Engineer: The target is a bacterial AB hydrolase-1 domain-containing protein: MQERFIATKDNITWHIYEDGKETAPTIFLIAGFPQSAYAWRKVWPLLAKQYHVLAIDLPGQGYSSVPRSGYDTKTTAHRIHELVIQLGLKKILYVGHDVGSWVGFTYAHLFPDDLLGITLIDANIPGVTLQKQIPLDAESWRSWHFLFNVIPDLPEELLKGKERVLLEWFFSNKARNWRTAFTKEDIAEYVQEYRQLGVMRGMLGYYRAVLDDFKINEPLCTKKIVIPLLTINGEFGSSRDLFEKLKTLGKSVNGRTIKESGHYIPEEKPADLAAQILEFIKSLV

The starting design is a 65-residue minibinder: MYEELYNLIEQIKKLAAAGNKEAAKLFEAIVKAQYDAGGADPLESTGLSEEEIAEIRETVERLLQ

Co-folded model of the target and the binder:
């Protein structure tokens, strides 16, 4: 495994963890909030035995550029397409988790020629699976961040110096066994990333773009994704109905549930997740 | 200071992408300094002193020559 920076013509400098053989088919791994490409650390060595693996920090995430705007899924999908071109890749296998799944849905519609297949993991996708309303019931707290993260300026102010509190809250409340899934060093890595100039604001930017994503994705839902699609949810995850909601939105859609996993499947059940991804990819090559 | 440091960091990342190892080390040092300082906020706190930013500016100017 190696880390690298790659600059693209749209003024994004991408930070990437790279593993495996460059001549093998390429897998993009893209995480979400409150994480980064680091979330894939247990998964990428398992995939790299057979494939070329790029775990990618999105713009505003990890150690990538933090643009001042353009956090909607359409702009983000175009930025990923530019990276695919810069790398000289013809086709990739896209694997998204959380915000990475938000981007993946839009990307699959806009750039199907870039894709051999796509995996969307445990996400409530704006304009697709995410409802515009949060009801007042016993489960509503699981979605509090969709309201908090969009408040102008206040989240950045409240979270400064409290990044560890936020991270541990999400992990302890949304992973099945967070003390096994995350070491203190893992949490410190995420804290370091979120303390960088602009990164918290950048990641909050994906949430601040959710209403734009509704407008972008609503017309896309009138068409089917033409490349093979795998959905994966945790048994105790945030999007247990992901397959049921996506099965009519693609021409070839399969679904898997990872038992004993919450939302953070790559860190909670890396071997089970890797096995499902590998089985899916083998059917495409 | 926020805008200046922001632009310097973006330049440092581009230099690192072009293979400049001193730029890569400088980026790591900035990340650590911001971690130790407790991070940024919406009031444009950089997490670095004016002296630290000046040292970064001078290094980047040298690397761009």
């Amino acid at each position: 495994m190696q880390e690298r920076f790659i600059a693209t013509k749209d003024n994004i400098t991408w930070h990437i963890y790279e593993d495996g053989k460059e001549t093998a088919p390429t897998i993009f791994l893209i995480a979400g909030f409150p994480q980064s490409a680091y979330a894939w650390r247990k998964v990428w060595p398992l995939l790299a035995k057979q494939y070329h693996v790029l775990a990618i920090d999105l713009p505003g995430q990890g150690y990538s550029s933090v643009p001042r705007s353009g956090y909607d899924t359409k702009t983000t999908a175009h930025r990923i397409h530019e990276l695919v071109i810069q790398l000289g890749l013809k086709k990739i296998l896209y694997v998204g988790h959380d915000v990475g799944s938000w981007v993946g849905f839009t990307y699959a519609h806009l750039f199907p020629d870039d894709l051999l297949g796509i995996t969307l993991i445990d996400a409530n996708i704006p304009g697709v699976t995410l409802q515009k309303q949060i009801p007042l019931d016993a489960e509503s707290w699981r979605s509090w961040h969709f309201l908090f993260n969009v408040i102008p300026d206040l989240p950045e102010e409240l979270l400064k110096g409290k990044e560890r509190v936020l991270l541990e809250w999400f992990f302890s409340n949304k992973a099945r066994n967070w003390r096994t899934a995350f070491t203190k060093e893992d949490i410190a890595e995420y804290v370091q990333e979120y303390r960088q100039l602009g990164v918290m604001r950048g990641m909050l930017g994906y949430y601040r773009a959710v209403l734009d994503d509704f407008k972008i994705n609503e017309p896309l839902c009138t068409k089917k994704i033409v490349i093979p699609l795998l959905t994966i949810n945790g048994e105790f995850g945030s999007s247990r109905d992901l397959f049921e909601k996506l099965k009519t939105l693609g021409k070839s859609v399969n679904g898997r549930t990872i038992k004993e996993s919450g939302h953070y499947i790559p860190e909670e059940k890396p071997a089970d997740l890797a096995a499902q991804i590998l089985e899916f990819i083998k059917s495409l090559v | 200071m926020y805008e200046e440091l922001y632009n310097l960091i973006e330049q440092i990342k581009k230099l690192a992408a072009a293979g400049n190892k001193e730029a890569a080390k400088l980026f790591e040092a900035i990340v650590k300094a911001q971690y130790d300082a407790g991070g940024a906020d919406p009031l444009e706190s950089t997490g670095l002193s004016e002296e630290e930013i000046a040292e970064i500016r001078e290094t980047v100017e040298r690397l761009l020559q």

How does it sit?

Analyst: Its first helix lies along the target's F5 and Y63 to R68, its second meets Q192 to L197, and the following loop reaches E156, E157 and K160. All structures and outcomes here are computational predictions, not assay results.

Engineer: Take L5F with A24L. Binder L5 rests against target L197, and A24 has no stable contact. What is the net effect?

Analyst: A predicted gain, so both mutations carry forward. The new phenylalanine only grazes L197, while L24 reaches the target's F5. Extra nonpolar burial may help, but this pair doesn't separate the two contributions.

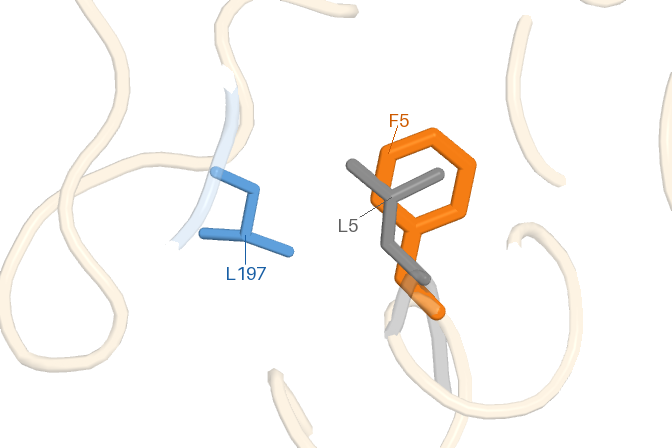
Binder L5F beside target L197, with the old side chain gray, the new one orange and target residues blue. Only one of the repeated predictions is pictured each time, with dashes for its possible hydrogen bonds; the description keeps to bonds found in a majority of the models.

Engineer: Binder F27 lies against the target's F5 and Y63. How does F27M bind compared with the best design so far?

Analyst: More weakly, in the prediction. Methionine reaches both partners, but a flexible chain probably fits these rings less well than another ring does.

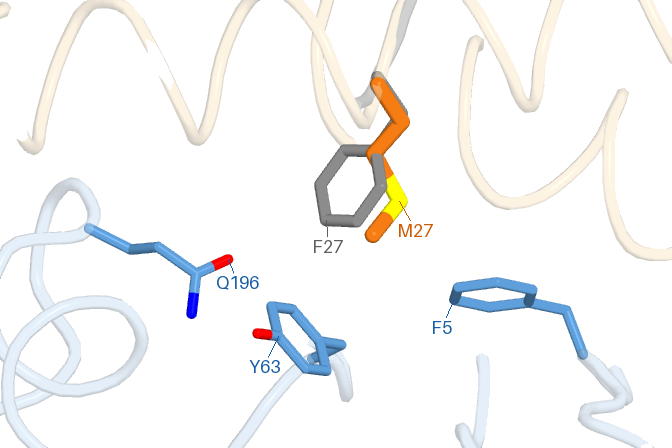
F27M with target F5, Y63 and Q196.

Engineer: Does F27L, at that same aromatic patch, gain or lose affinity?

Analyst: It loses predicted affinity. Leucine keeps the target's F5 but misses Y63. Together with methionine, it suggests that being nonpolar is not enough here, so F27 stays.

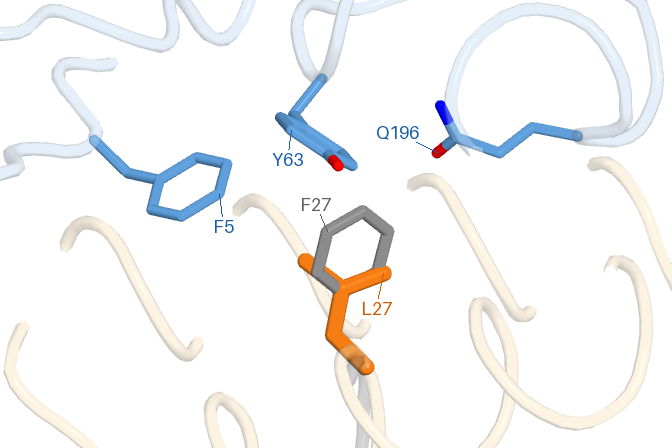
F27L with target F5, Y63 and Q196.

Engineer: Next, E3D with Y35E. Binder E3 forms a salt bridge with target R68, and Y35 touches target V191, Q192 and R195. What is the net effect?

Analyst: A computed loss. The shorter D3 hardly reaches R68. E35 keeps Q192 and a backbone hydrogen bond to R195, but gives up packing against V191 and R195. Either mutation could be responsible.

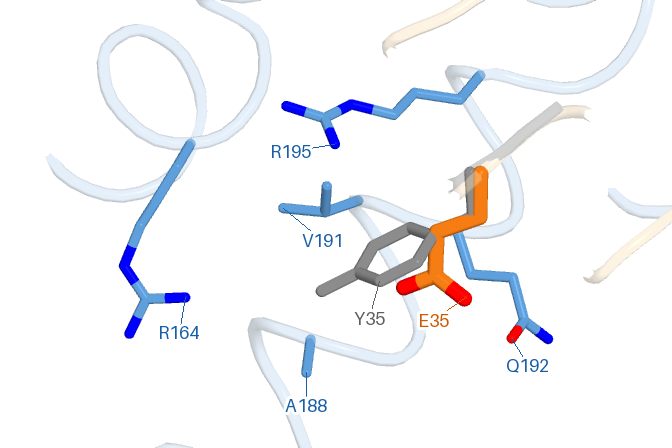
Y35E with target V191, Q192 and R195.

Engineer: How does E3V bind, replacing only that partner of target R68?

Analyst: About as well as the best design so far, by prediction, so E3 stays. Valine loses the salt bridge and only brushes R68, suggesting that this ion pair contributes little.

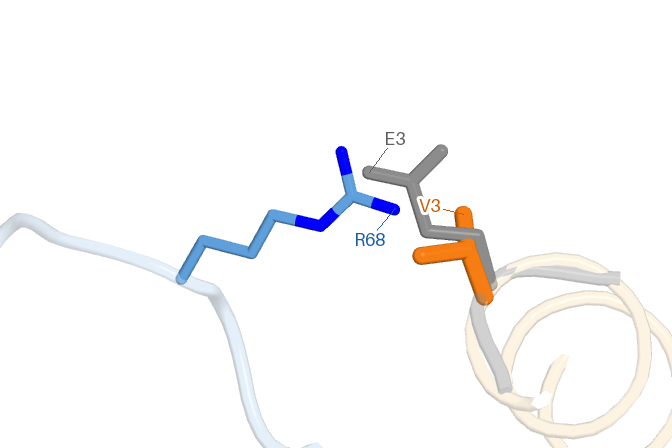
E3V beside target R68.

Engineer: Does Y35N gain or lose affinity, replacing the ring against target V191, Q192 and R195?

Analyst: It gains predicted affinity and becomes the best design so far. N35 leaves V191 but adds a hydrogen bond to R195, while binder V31 and Q34 gain hydrogen bonds to target Q196. These polar contacts plausibly outweigh the lost packing.

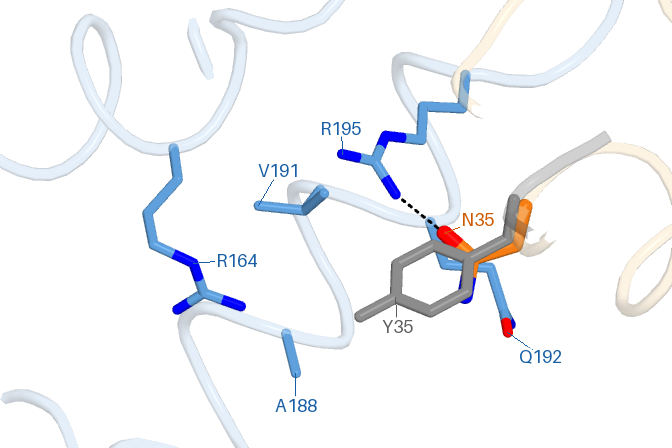
Y35N with target V191, Q192 and R195.

Engineer: Now Y2F with D41E. Binder Y2 touches target L197, while D41 pairs with target R201 and sits near the like-charged E157. What is the net effect?

Analyst: A large predicted loss. F2 scarcely meets L197, and E41 trades the salt bridge for a hydrogen bond to the target's G198 backbone. The bonds to Q196 also go. The longer acid may misalign the loop, though Y2F could share the blame.

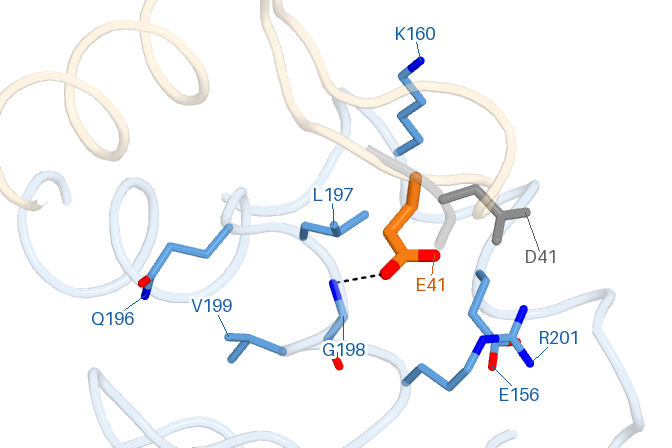
D41E with target E156, G198 and R201.

Engineer: Binder F5 now rests against target L197. How does the reversal, F5L, bind?

Analyst: More weakly, as modelled. Leucine still touches L197, but binder P42 loses target G198 and R201. The larger ring may help position the binder's loop, and it stays.

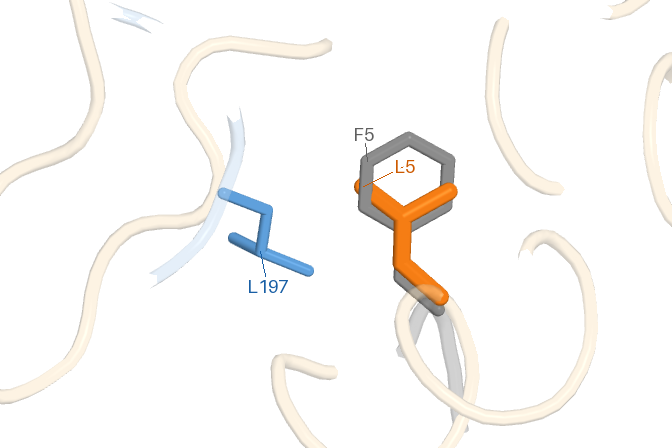
Binder F5L beside target L197.

Engineer: Binder E10 touches and hydrogen-bonds to target S65. Does E10M gain or lose affinity?

Analyst: Predicted affinity falls sharply, and no reliable bound arrangement emerges. Methionine cannot replace the carboxylate's hydrogen bonding, which may anchor the first helix.

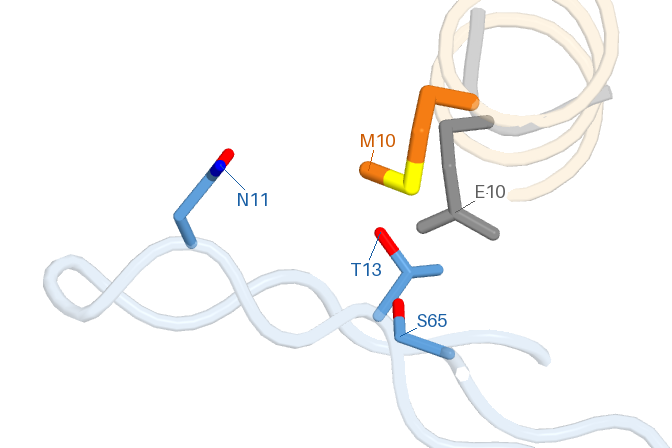
E10M overlaid on the earlier design's pose, with target N11, T13 and S65.

Engineer: Consider N35Y with E44D. Binder N35 contacts target Q192 and R195, and E44 sits near the like-charged target E157. What is the net effect?

Analyst: Essentially none is predicted, so neither is kept. Y35 regains V191 and D44 forms a salt bridge with target K160, but the hydrogen bonds to Q196 disappear. The gains and losses may cancel.

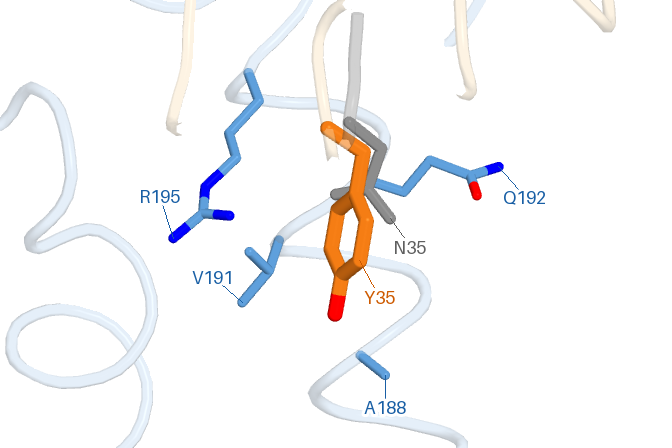
N35Y with target V191, Q192 and R195.

Engineer: Binder K13 touches the target's F5 and T13 and hydrogen-bonds to the backbone of Y63 and S64. How does K13R bind?

Analyst: More weakly, the prediction says. Arginine keeps those interactions and adds packing against S64 and S65, yet binder K14 loses its bond to target N11 and Q34 its bond to Q196. The bulkier tip may shift the binder slightly.

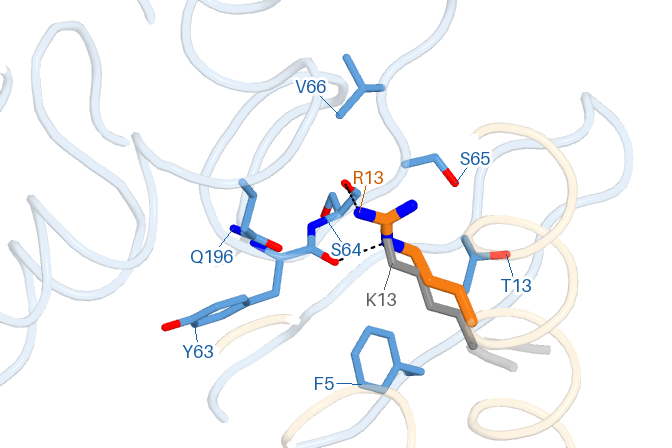
K13R with target F5, T13, Y63, S64 and S65.

Engineer: And Y6K together with K13R? Besides K13's contacts, binder Y6 touches target V66 and L197 and bonds to the V66 backbone. Does affinity rise or fall?

Analyst: Computed affinity falls steeply, with no dependable placement on the target. K13R alone costs less, which points to Y6K as an added burden. Lysine lacks the ring and may be repelled by target R68.

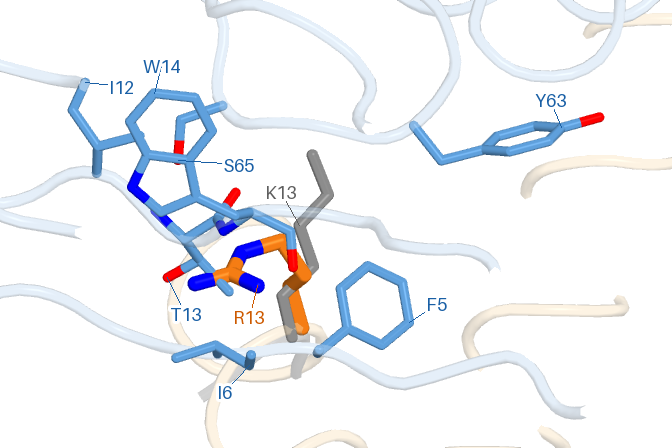
K13R overlaid on the earlier design's pose, with target F5, T13, Y63 and S65.

Engineer: Take N35Y with E44I. Again, binder N35 meets target Q192 and R195, and E44 lies near E157. What is the net effect?

Analyst: A predicted gain, making this the best design so far. Y35 recovers V191, and I44 lies against target E156, E157 and K160. The same tyrosine gives no gain alongside D44, so isoleucine appears to make the difference. It probably removes charge repulsion while covering the nonpolar stems of those side chains.

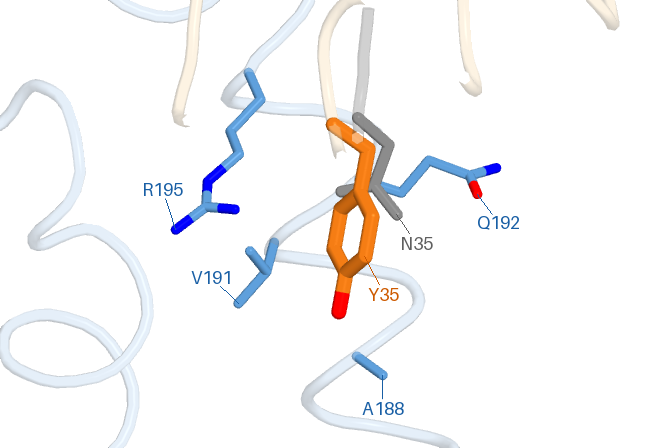
N35Y with target V191, Q192 and R195.

Engineer: Binder A17 sits against the target's F5 and I6. How does A17I bind?

Analyst: Far more weakly, as predicted. Isoleucine keeps F5 but loses I6, and binder E10 and K13 lose contacts with target V66 and S64. The branched side chain probably props the helix away.

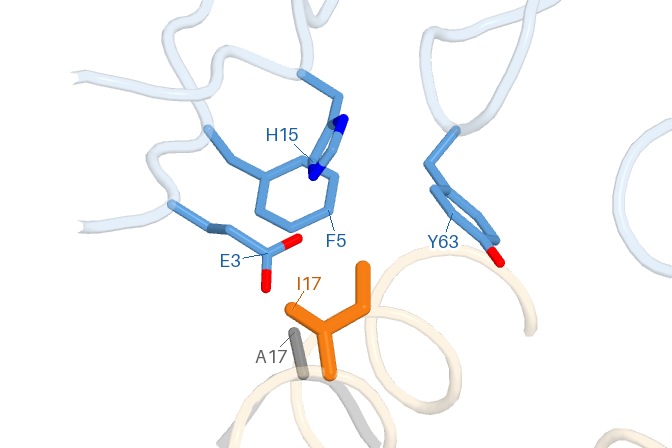
A17I with the old binder overlaid on the new pose, beside target F5, H15 and Y63.

Engineer: Now G38W with G39Y. Binder G38 makes a backbone hydrogen bond with target G161, and G39 skims target K160, E163 and R195. Is affinity gained or lost?

Analyst: Much predicted affinity is lost. W38 finds no lasting partner, Y39 only grazes R195, and binder I9 and Q34 lose target L197. The loop probably needs glycine's small size or flexibility at one or both positions.

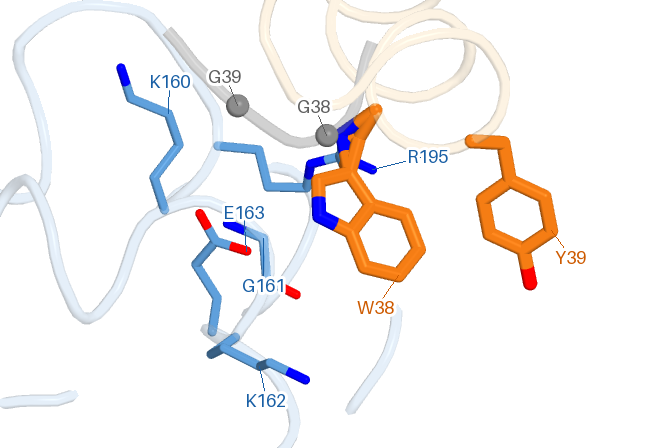
G38W and G39Y with target K160, G161, E163 and R195.

Engineer: What is the net effect of A17Q, where alanine meets the target's F5 and I6?

Analyst: A large computed loss, with no trustworthy binding pose. Since both polar glutamine and nonpolar isoleucine fare badly, size is the likely problem.

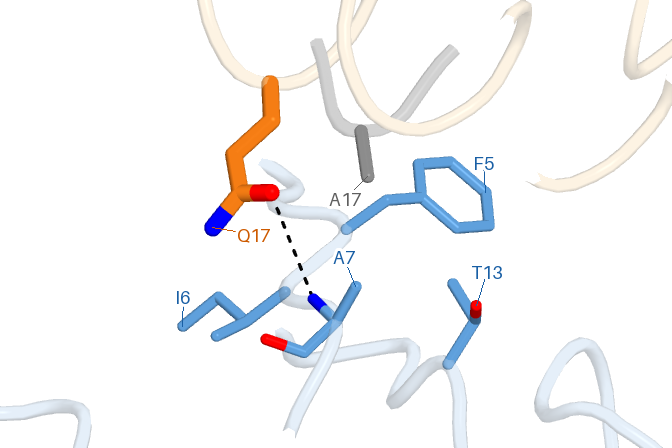
A17Q with target F5, I6, A7 and T13.

Engineer: Consider E3Y with A40H. Binder E3 pairs with target R68, while A40 touches target L197 and shares a backbone hydrogen bond with R195. How does this design bind?

Analyst: Far more weakly in the model. Y3 touches R68 without a salt bridge, H40 keeps alanine's contacts and adds a backbone bond to target G198, and binder E10 loses its bond to V66. The contacts don't explain so large a drop. The tolerance of E3V casts suspicion on histidine, but neither mutation is isolated.

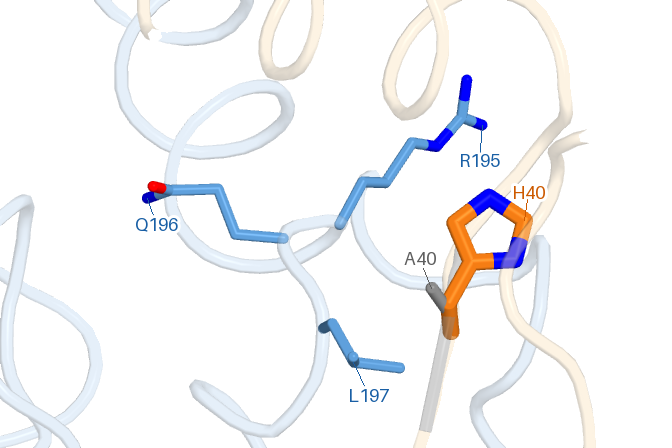
A40H with target R195, Q196 and L197.

Engineer: Which design is best overall?

Analyst: The one carrying L5F, A24L and E44I, with position 35 back at tyrosine. It is predicted to bind far better than the start, with a confidently modelled interface.

Its sequence is: MYEEFYNLIEQIKKLAAAGNKEALKLFEAIVKAQYDAGGADPLISTGLSEEEIAEIRETVERLLQ

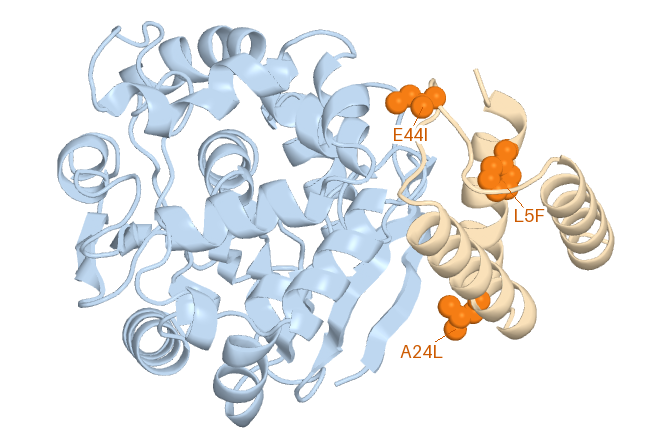
The final complex, with the target pale blue, the binder pale orange and side chains that differ from the start as orange spheres.

Engineer: What does this target want from a binder?

Analyst: The predictions favor nonpolar cover for target L197, including phenylalanine at binder position 5, and another phenylalanine at 27 against the target's F5 and Y63. Along target S64 to V66, they favor the binder's hydrogen-bonding Y6, E10 and K13. Binder position 44 does best with isoleucine against the target's charged patch, position 35 accommodates asparagine or tyrosine, and the salt bridge from position 3 looks dispensable.

They disfavor enlarging binder A17, replacing the ring at 27 with an aliphatic chain, and lengthening K13 to arginine. On the less certain evidence of paired mutations, they also favor leaving binder G38, G39, A40 and D41 as they are, with compact side chains close to the target.